# Editing a nanobody against a GreA/GreB family elongation factor

The starting design was a 117-residue nanobody modelled against a GreA/GreB family elongation factor from Alcanivoracaceae, where it lay across a helix and the loops nearby. All structures and binding effects here came from computation, and none was measured.

Target sequence: MVRKYAVRNPCCFPPGPGEISAVLGKLEALNHADGEPRASVGTIVRMEDLLSGEQGFFQLVWPDDAAPEQDRLSILSPLGAALLGARCGDEVTVTLFGCRCDFRVLALREARPPEDSAVPS

Starting nanobody: QLQLVESGGGLVQAGGSLRLSCTASGSPRLMGWFRQGPGKEREFVAVIFISDGSKYYVDSVKGRFTISRDNAKNTLYLQMNSLKSEDTAVYYCAAVPPGRYTAYIYWGKGTRVTVSS

Residues are numbered sequentially along each chain, without an antibody numbering scheme. The binder's F34, F44, Y56, I105 and W107 covered the target helix between I20 and E28. Its R29, L30 and V96 gathered around the target's W62, with R29 also forming salt bridges to target D64 and D65.

Each design added one edit to the baseline, meaning the best design so far.

## S51G

The binder's S51 had no steady contact with the target. The S51G variant was predicted to bind about as tightly as the baseline. Glycine made no steady contact either, so removing the hydroxyl apparently changed little in this setting. The edit was not kept.

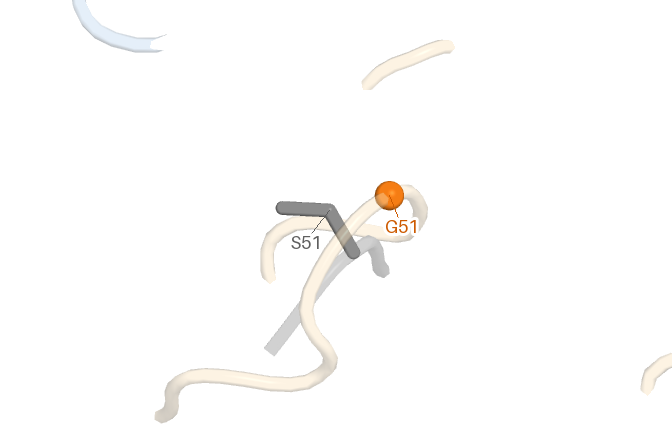
S51G, with the old side chain in gray and the new residue in orange; target residues, blue in other close-ups, are too distant to be drawn. Each close-up shows one of several predicted models, with close polar atoms joined by dashes; only those that persist from model to model count as bonds in the text.

## Y56G

Y56G removed a binder ring that rested on target I20. Relative to the baseline, the modelled interaction was neither clearly stronger nor weaker. Glycine only grazed I20, and binder Y104 lost contact with target N31. The contacts do not explain why these losses were tolerated. Tyrosine stayed.

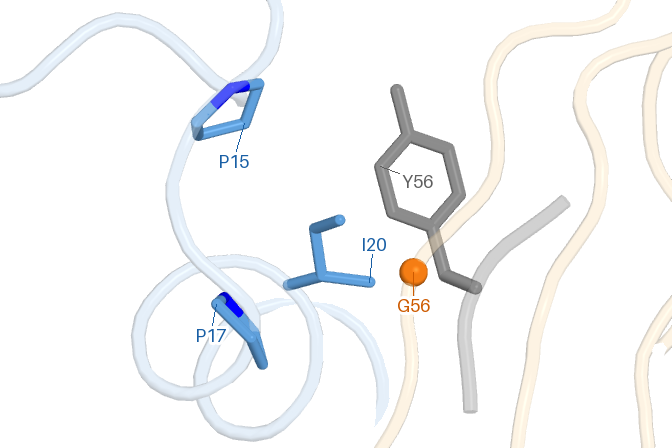
Y56G beside target P15, P17 and I20.

## F49Y

F49Y added a hydroxyl to the binder ring lying against target L76. The computed interaction roughly kept the strength of the baseline. Tyrosine instead met target W62, P63 and D64, with a hydrogen bond to D64. The new contacts may simply have offset the lost one, and the baseline was unchanged.

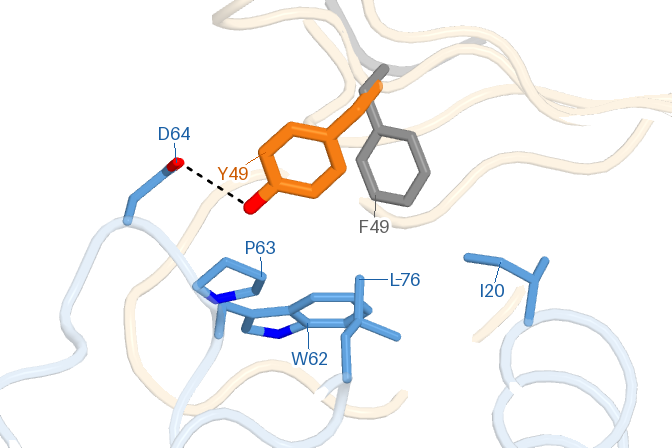
F49Y among target I20, W62, P63, D64 and L76.

## T102I

The binder's T102, changed here to isoleucine, made a backbone hydrogen bond to target W62. The resulting complex was predicted to be about as tight as the baseline. Isoleucine preserved that bond, and its larger, greasier side chain seemingly found nothing useful to touch. The edit was set aside.

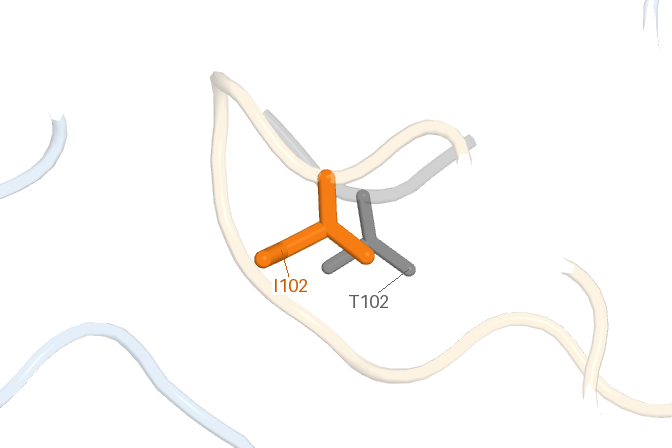
T102I, with no target residue near enough to be drawn.

## I105L

The binder's I105 leaned on target L27, and I105L moved its side-chain branch one carbon farther from the backbone. Relative to the baseline, this made the predicted interaction stronger.

L105 formed a backbone hydrogen bond to target N31. Elsewhere, binder R42 gained a salt bridge to target E28, which lost its hydrogen bond to binder W107. The binder's F49 and S51 also reached target W62 and D64, respectively. Leucine's shape may have let the whole interface settle differently. I105L was carried forward.

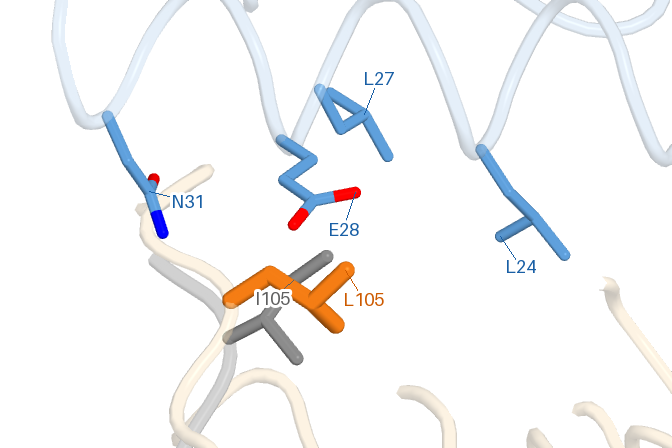
I105L alongside target L24, L27, E28 and N31.

## Y56M

In the new baseline, binder Y56 touched target P15 and I20. With methionine there, the modelled interaction lost strength.

M56 retained both partners, but the bridge from binder R42 to target E28 disappeared, as did contacts from binder F44 to target L24 and binder F49 to target W62. New contacts by binder L105 and W107 apparently did not compensate. Since glycine had been tolerated earlier, these wider shifts are a likelier cause than the missing ring alone. Y56 was retained.

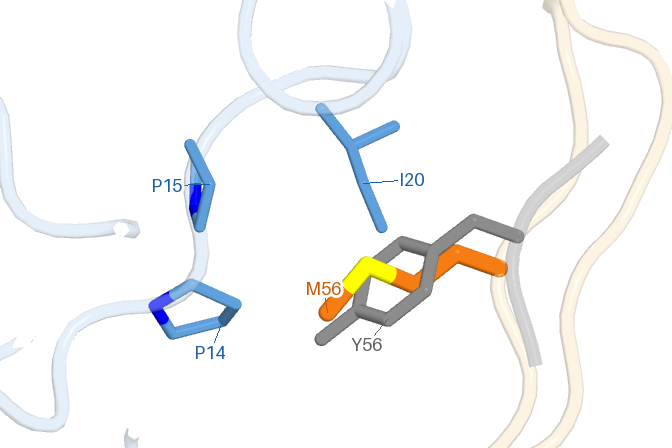
Y56M near target P14, P15 and I20.

## R100W

R100W put a bulky aromatic in place of a binder arginine that only brushed target V41, W62 and D65. The variant was predicted to bind far less tightly than the baseline. It could not be placed reliably on the target, so there are no contacts to explain the loss. Arginine stayed.

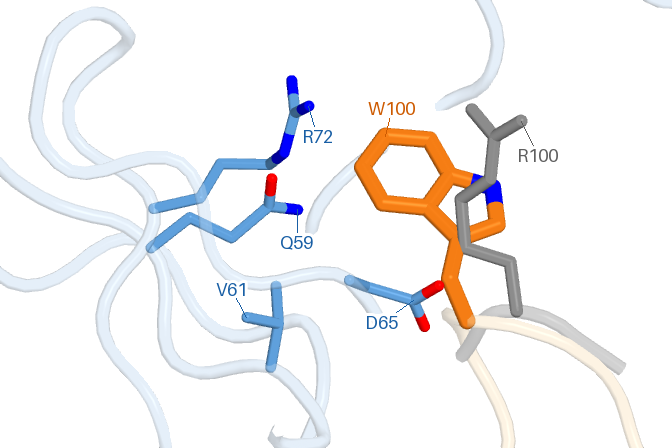
R100W with target Q59, V61, D65 and R72.

## T102S

T102S trimmed a methyl group from binder T102, the residue with a backbone hydrogen bond to target W62. The edit made the computed interaction stronger than the baseline's.

The bond remained, so the contacts offer no explanation. Threonine and isoleucine both branch next to the backbone, and unbranched serine may have let the loop sit more comfortably. T102S joined I105L in the baseline.

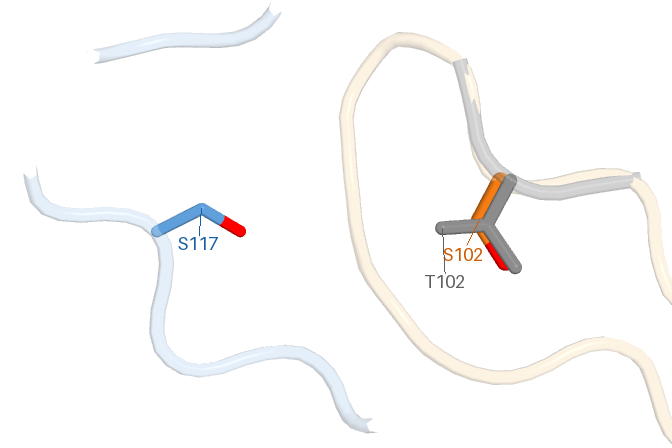
T102S with target S117.

## R29Y

The binder's R29 lay against target W62 and paired with the acidic D64 and D65. On changing it to tyrosine, the predicted interaction lost a great deal of strength.

Y29 touched W62 and D64 but could not form salt bridges. Binder F49 shifted from target W62 toward I20, among other rearrangements. Lost charge, a rigid ring disturbing its neighbours, or both could be responsible. The edit was dropped.

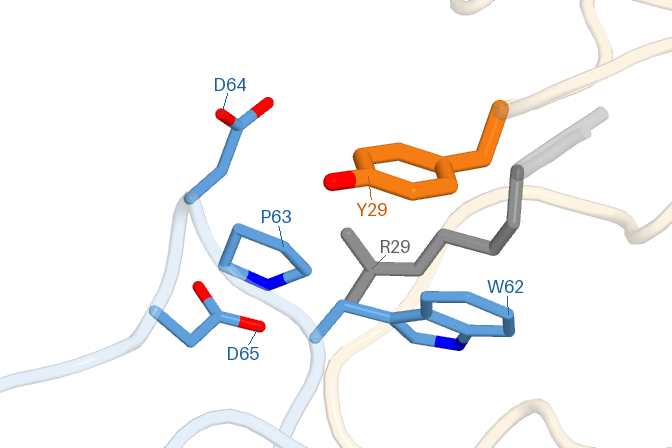
R29Y facing target W62, P63, D64 and D65.

## L105T

L105T placed a small, polar residue where the binder's leucine made a backbone hydrogen bond to target N31. The modelled complex was much less tight than the baseline.

Threonine only skimmed target L24, E28 and N31. Binder R42 lost its salt bridge, and binder L30 and F44 came away from target L24. Threonine branches early like isoleucine but has less hydrophobic bulk, which probably made it a poor support against this helix. Leucine stayed.

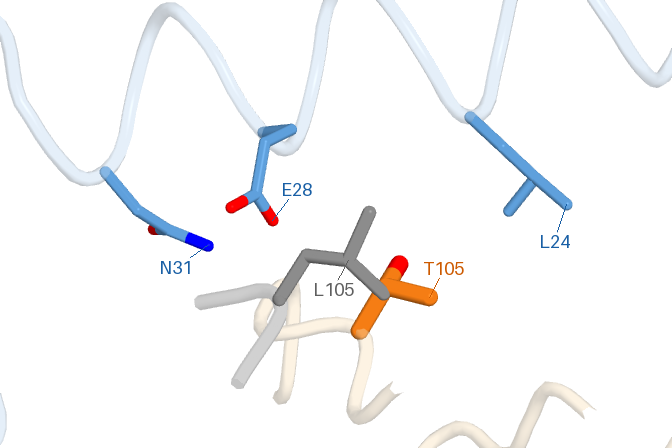
L105T alongside target L24, E28 and N31.

## F49Y with I105L and T102S

The binder's F49 now touched target W62 as well as L76. Relative to this baseline, F49Y made the predicted interaction far weaker.

Tyrosine again left L76 to sit against target W62, P63 and D64, hydrogen bonding to D64, while binder S51 lost its D64 contact. The same trade had been neutral in the starting design, but may have cost more once phenylalanine was better seated. F49 was retained.

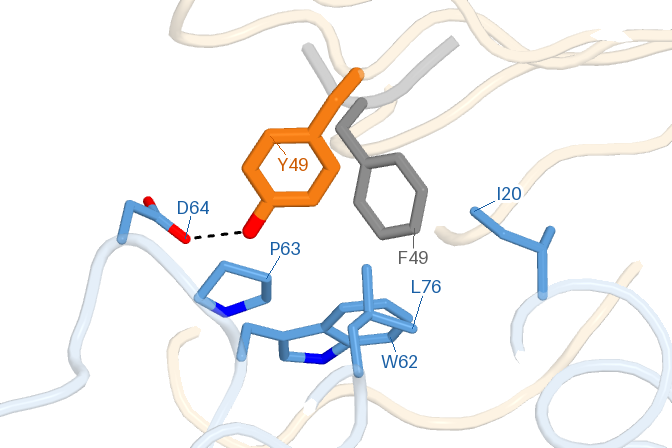
F49Y with target I20, W62, P63, D64 and L76.

## R29T

R29T shortened and neutralised the binder residue that rested on target W62 and bridged to D64 and D65. The computed interaction roughly kept the baseline's strength.

Threonine held on to W62 without the salt bridges, and a close approach between the like charges of binder R100 and target R72 disappeared, perhaps offsetting the loss. This suggests that tyrosine's trouble here came more from bulk than from missing charge. The baseline kept R29.

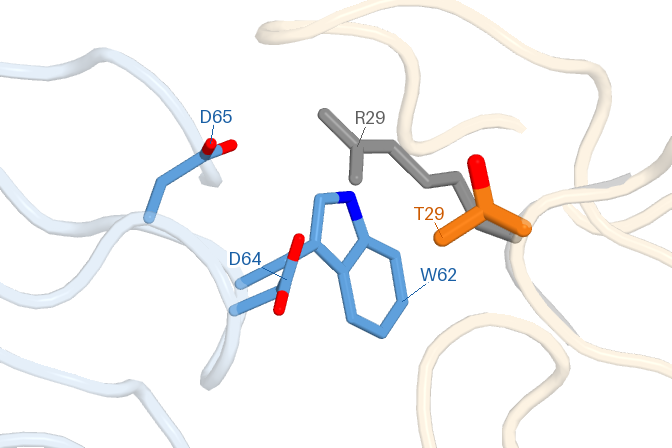
R29T facing target W62, D64 and D65.

## A103G

A103G removed the binder methyl group that sat against target V41. The variant was predicted to bind less tightly than the baseline. Glycine made only glancing contact with target L27, N31, V41 and W62. It probably left a small gap and may also have loosened the loop, so alanine stayed.

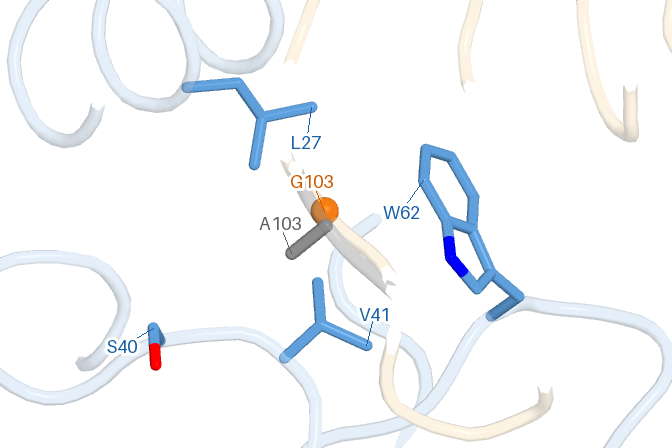
A103G among target L27, S40, V41 and W62.

## S51G with I105L and T102S

Since I105L, the binder's S51 had rested against target D64. Relative to this baseline, S51G made the modelled interaction stronger.

Glycine scarcely reached D64, and binder L30 lost contact with target L24, so no added contact accounts for the gain. Perhaps serine had become crowded against D64, which would also explain why removing it did little when it stood clear of the target. S51G was carried forward.

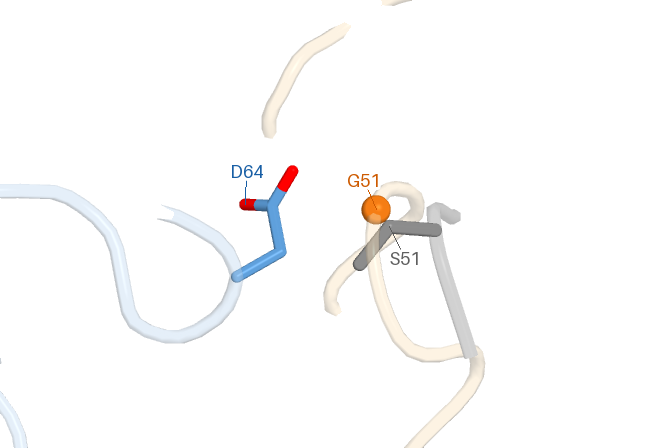
S51G next to target D64.

## V96M

V96M lengthened a compact binder side chain that abutted target W62. The predicted interaction lost much of its strength against the baseline.

Methionine reached target L27 as well as W62, and binder D59 met target P17. However, the hydrogen bonds from binder Y101 to target Q59 and binder S102 to target W62 were lost, along with binder A103's contact with target V41. The extra length probably pushed that loop out of place. The edit was dropped.

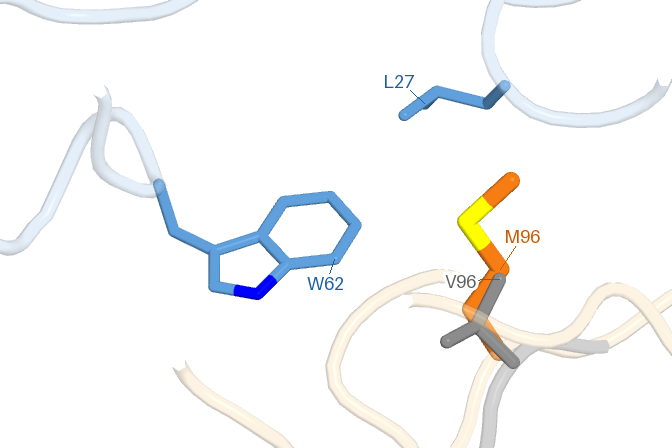
V96M with target L27 and W62.

## V96I

V96I added a single carbon to the same binder valine beside target W62. The modelled complex was less tight than the baseline, though the loss was smaller than with methionine. Isoleucine still touched W62, and no contact change explains the result. Together, the two edits suggest a space with little room beyond valine, which stayed.

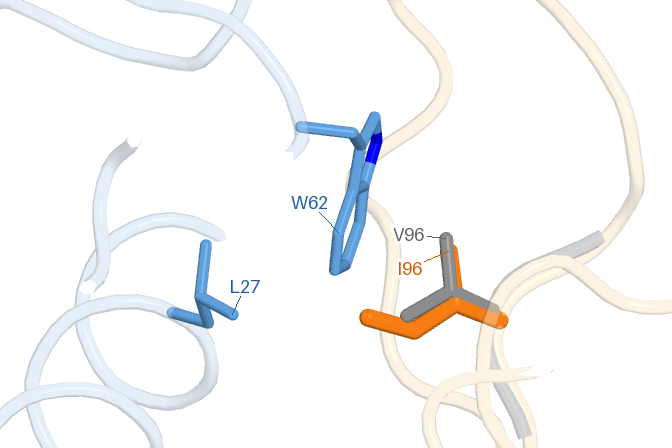
V96I with target L27 and W62.

## F49Y with I105L, T102S and S51G

With glycine at binder position 51, F49 lay against target W62, P63 and L76. Relative to this baseline, F49Y made the computed interaction far weaker.

Tyrosine once more gained the hydrogen bond to target D64 and gave up L76. Binder Y56 also left L76, and binder F44 left target S21. Satisfying the hydroxyl likely drew the ring out of a good hydrophobic seat. Phenylalanine stayed.

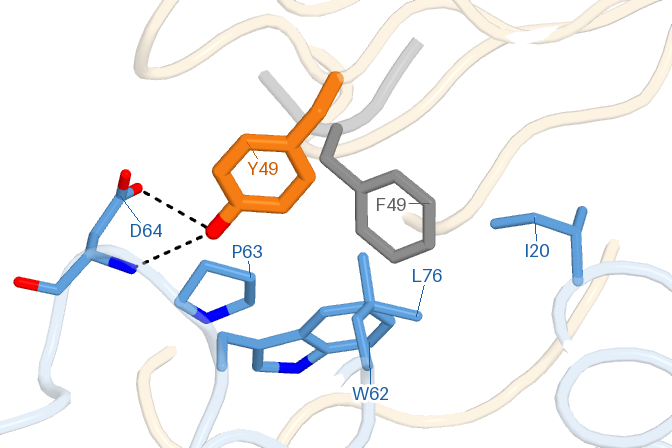
F49Y surrounded by target I20, W62, P63, D64 and L76.

## Y104T

Y104T replaced the binder ring that rested on target N31. The interaction was predicted to keep about the strength of the baseline. Threonine hardly reached N31, suggesting that the ring's contact had contributed little. The edit was not kept.

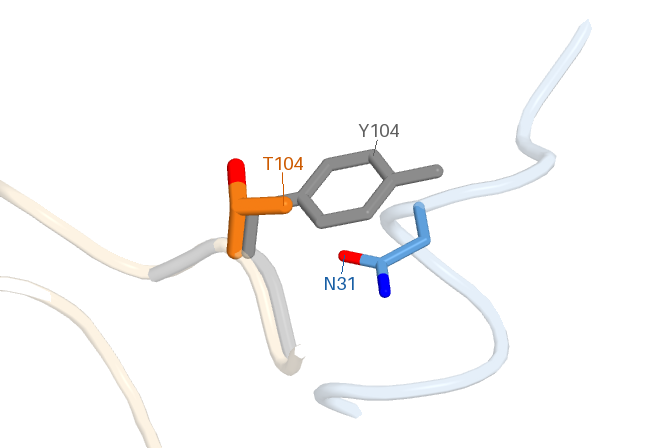
Y104T beside target N31.

## The final design and what this target wants

The best design carried S51G, T102S and I105L. It had a confidently modelled interface and was predicted to bind far more strongly than the start.

Final nanobody: QLQLVESGGGLVQAGGSLRLSCTASGSPRLMGWFRQGPGKEREFVAVIFIGDGSKYYVDSVKGRFTISRDNAKNTLYLQMNSLKSEDTAVYYCAAVPPGRYSAYLYWGKGTRVTVSS

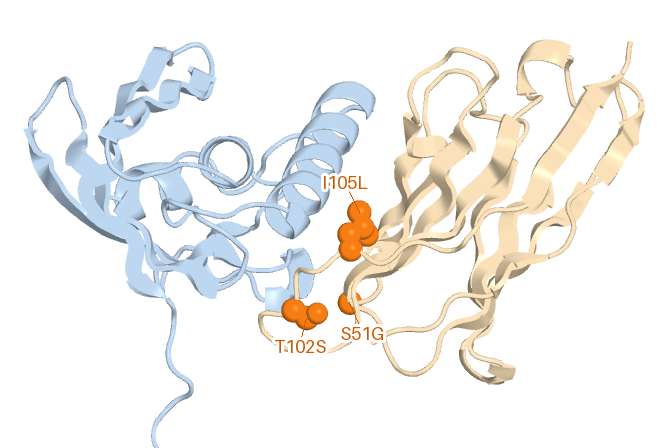
The final complex, with the target in pale blue, the binder in pale orange and the edits S51G, T102S and I105L as orange spheres.

The predictions favor hydrophobic cover over two parts of the target. Along the helix, the binder's F34, F44 and Y56 covered the patch around target I20 and L24, while binder W107 and a positively charged R42 met target E28. Leucine was the best residue tried at binder position 105, with a backbone hydrogen bond to target N31.

Around target W62 and V41, the predictions favor a close fit: phenylalanine at binder position 49, valine at 96 and alanine at 103. Small residues suited nearby binder positions, namely serine at 102, which kept its backbone bond to W62, and glycine at 51 once the other two edits were present. Binder position 29 accepted arginine or threonine, and 104 accepted tyrosine or threonine.

The predictions argue against tyrosine at binder position 29, methionine at 56, larger side chains at 96, tryptophan at 100, glycine at 103 and threonine at 105. They also discourage giving up hydrophobic contact for a hydrogen bond at 49. Both F49Y and S51G fared differently as the baseline changed, so a neutral edit is worth reassessing whenever the interface shifts.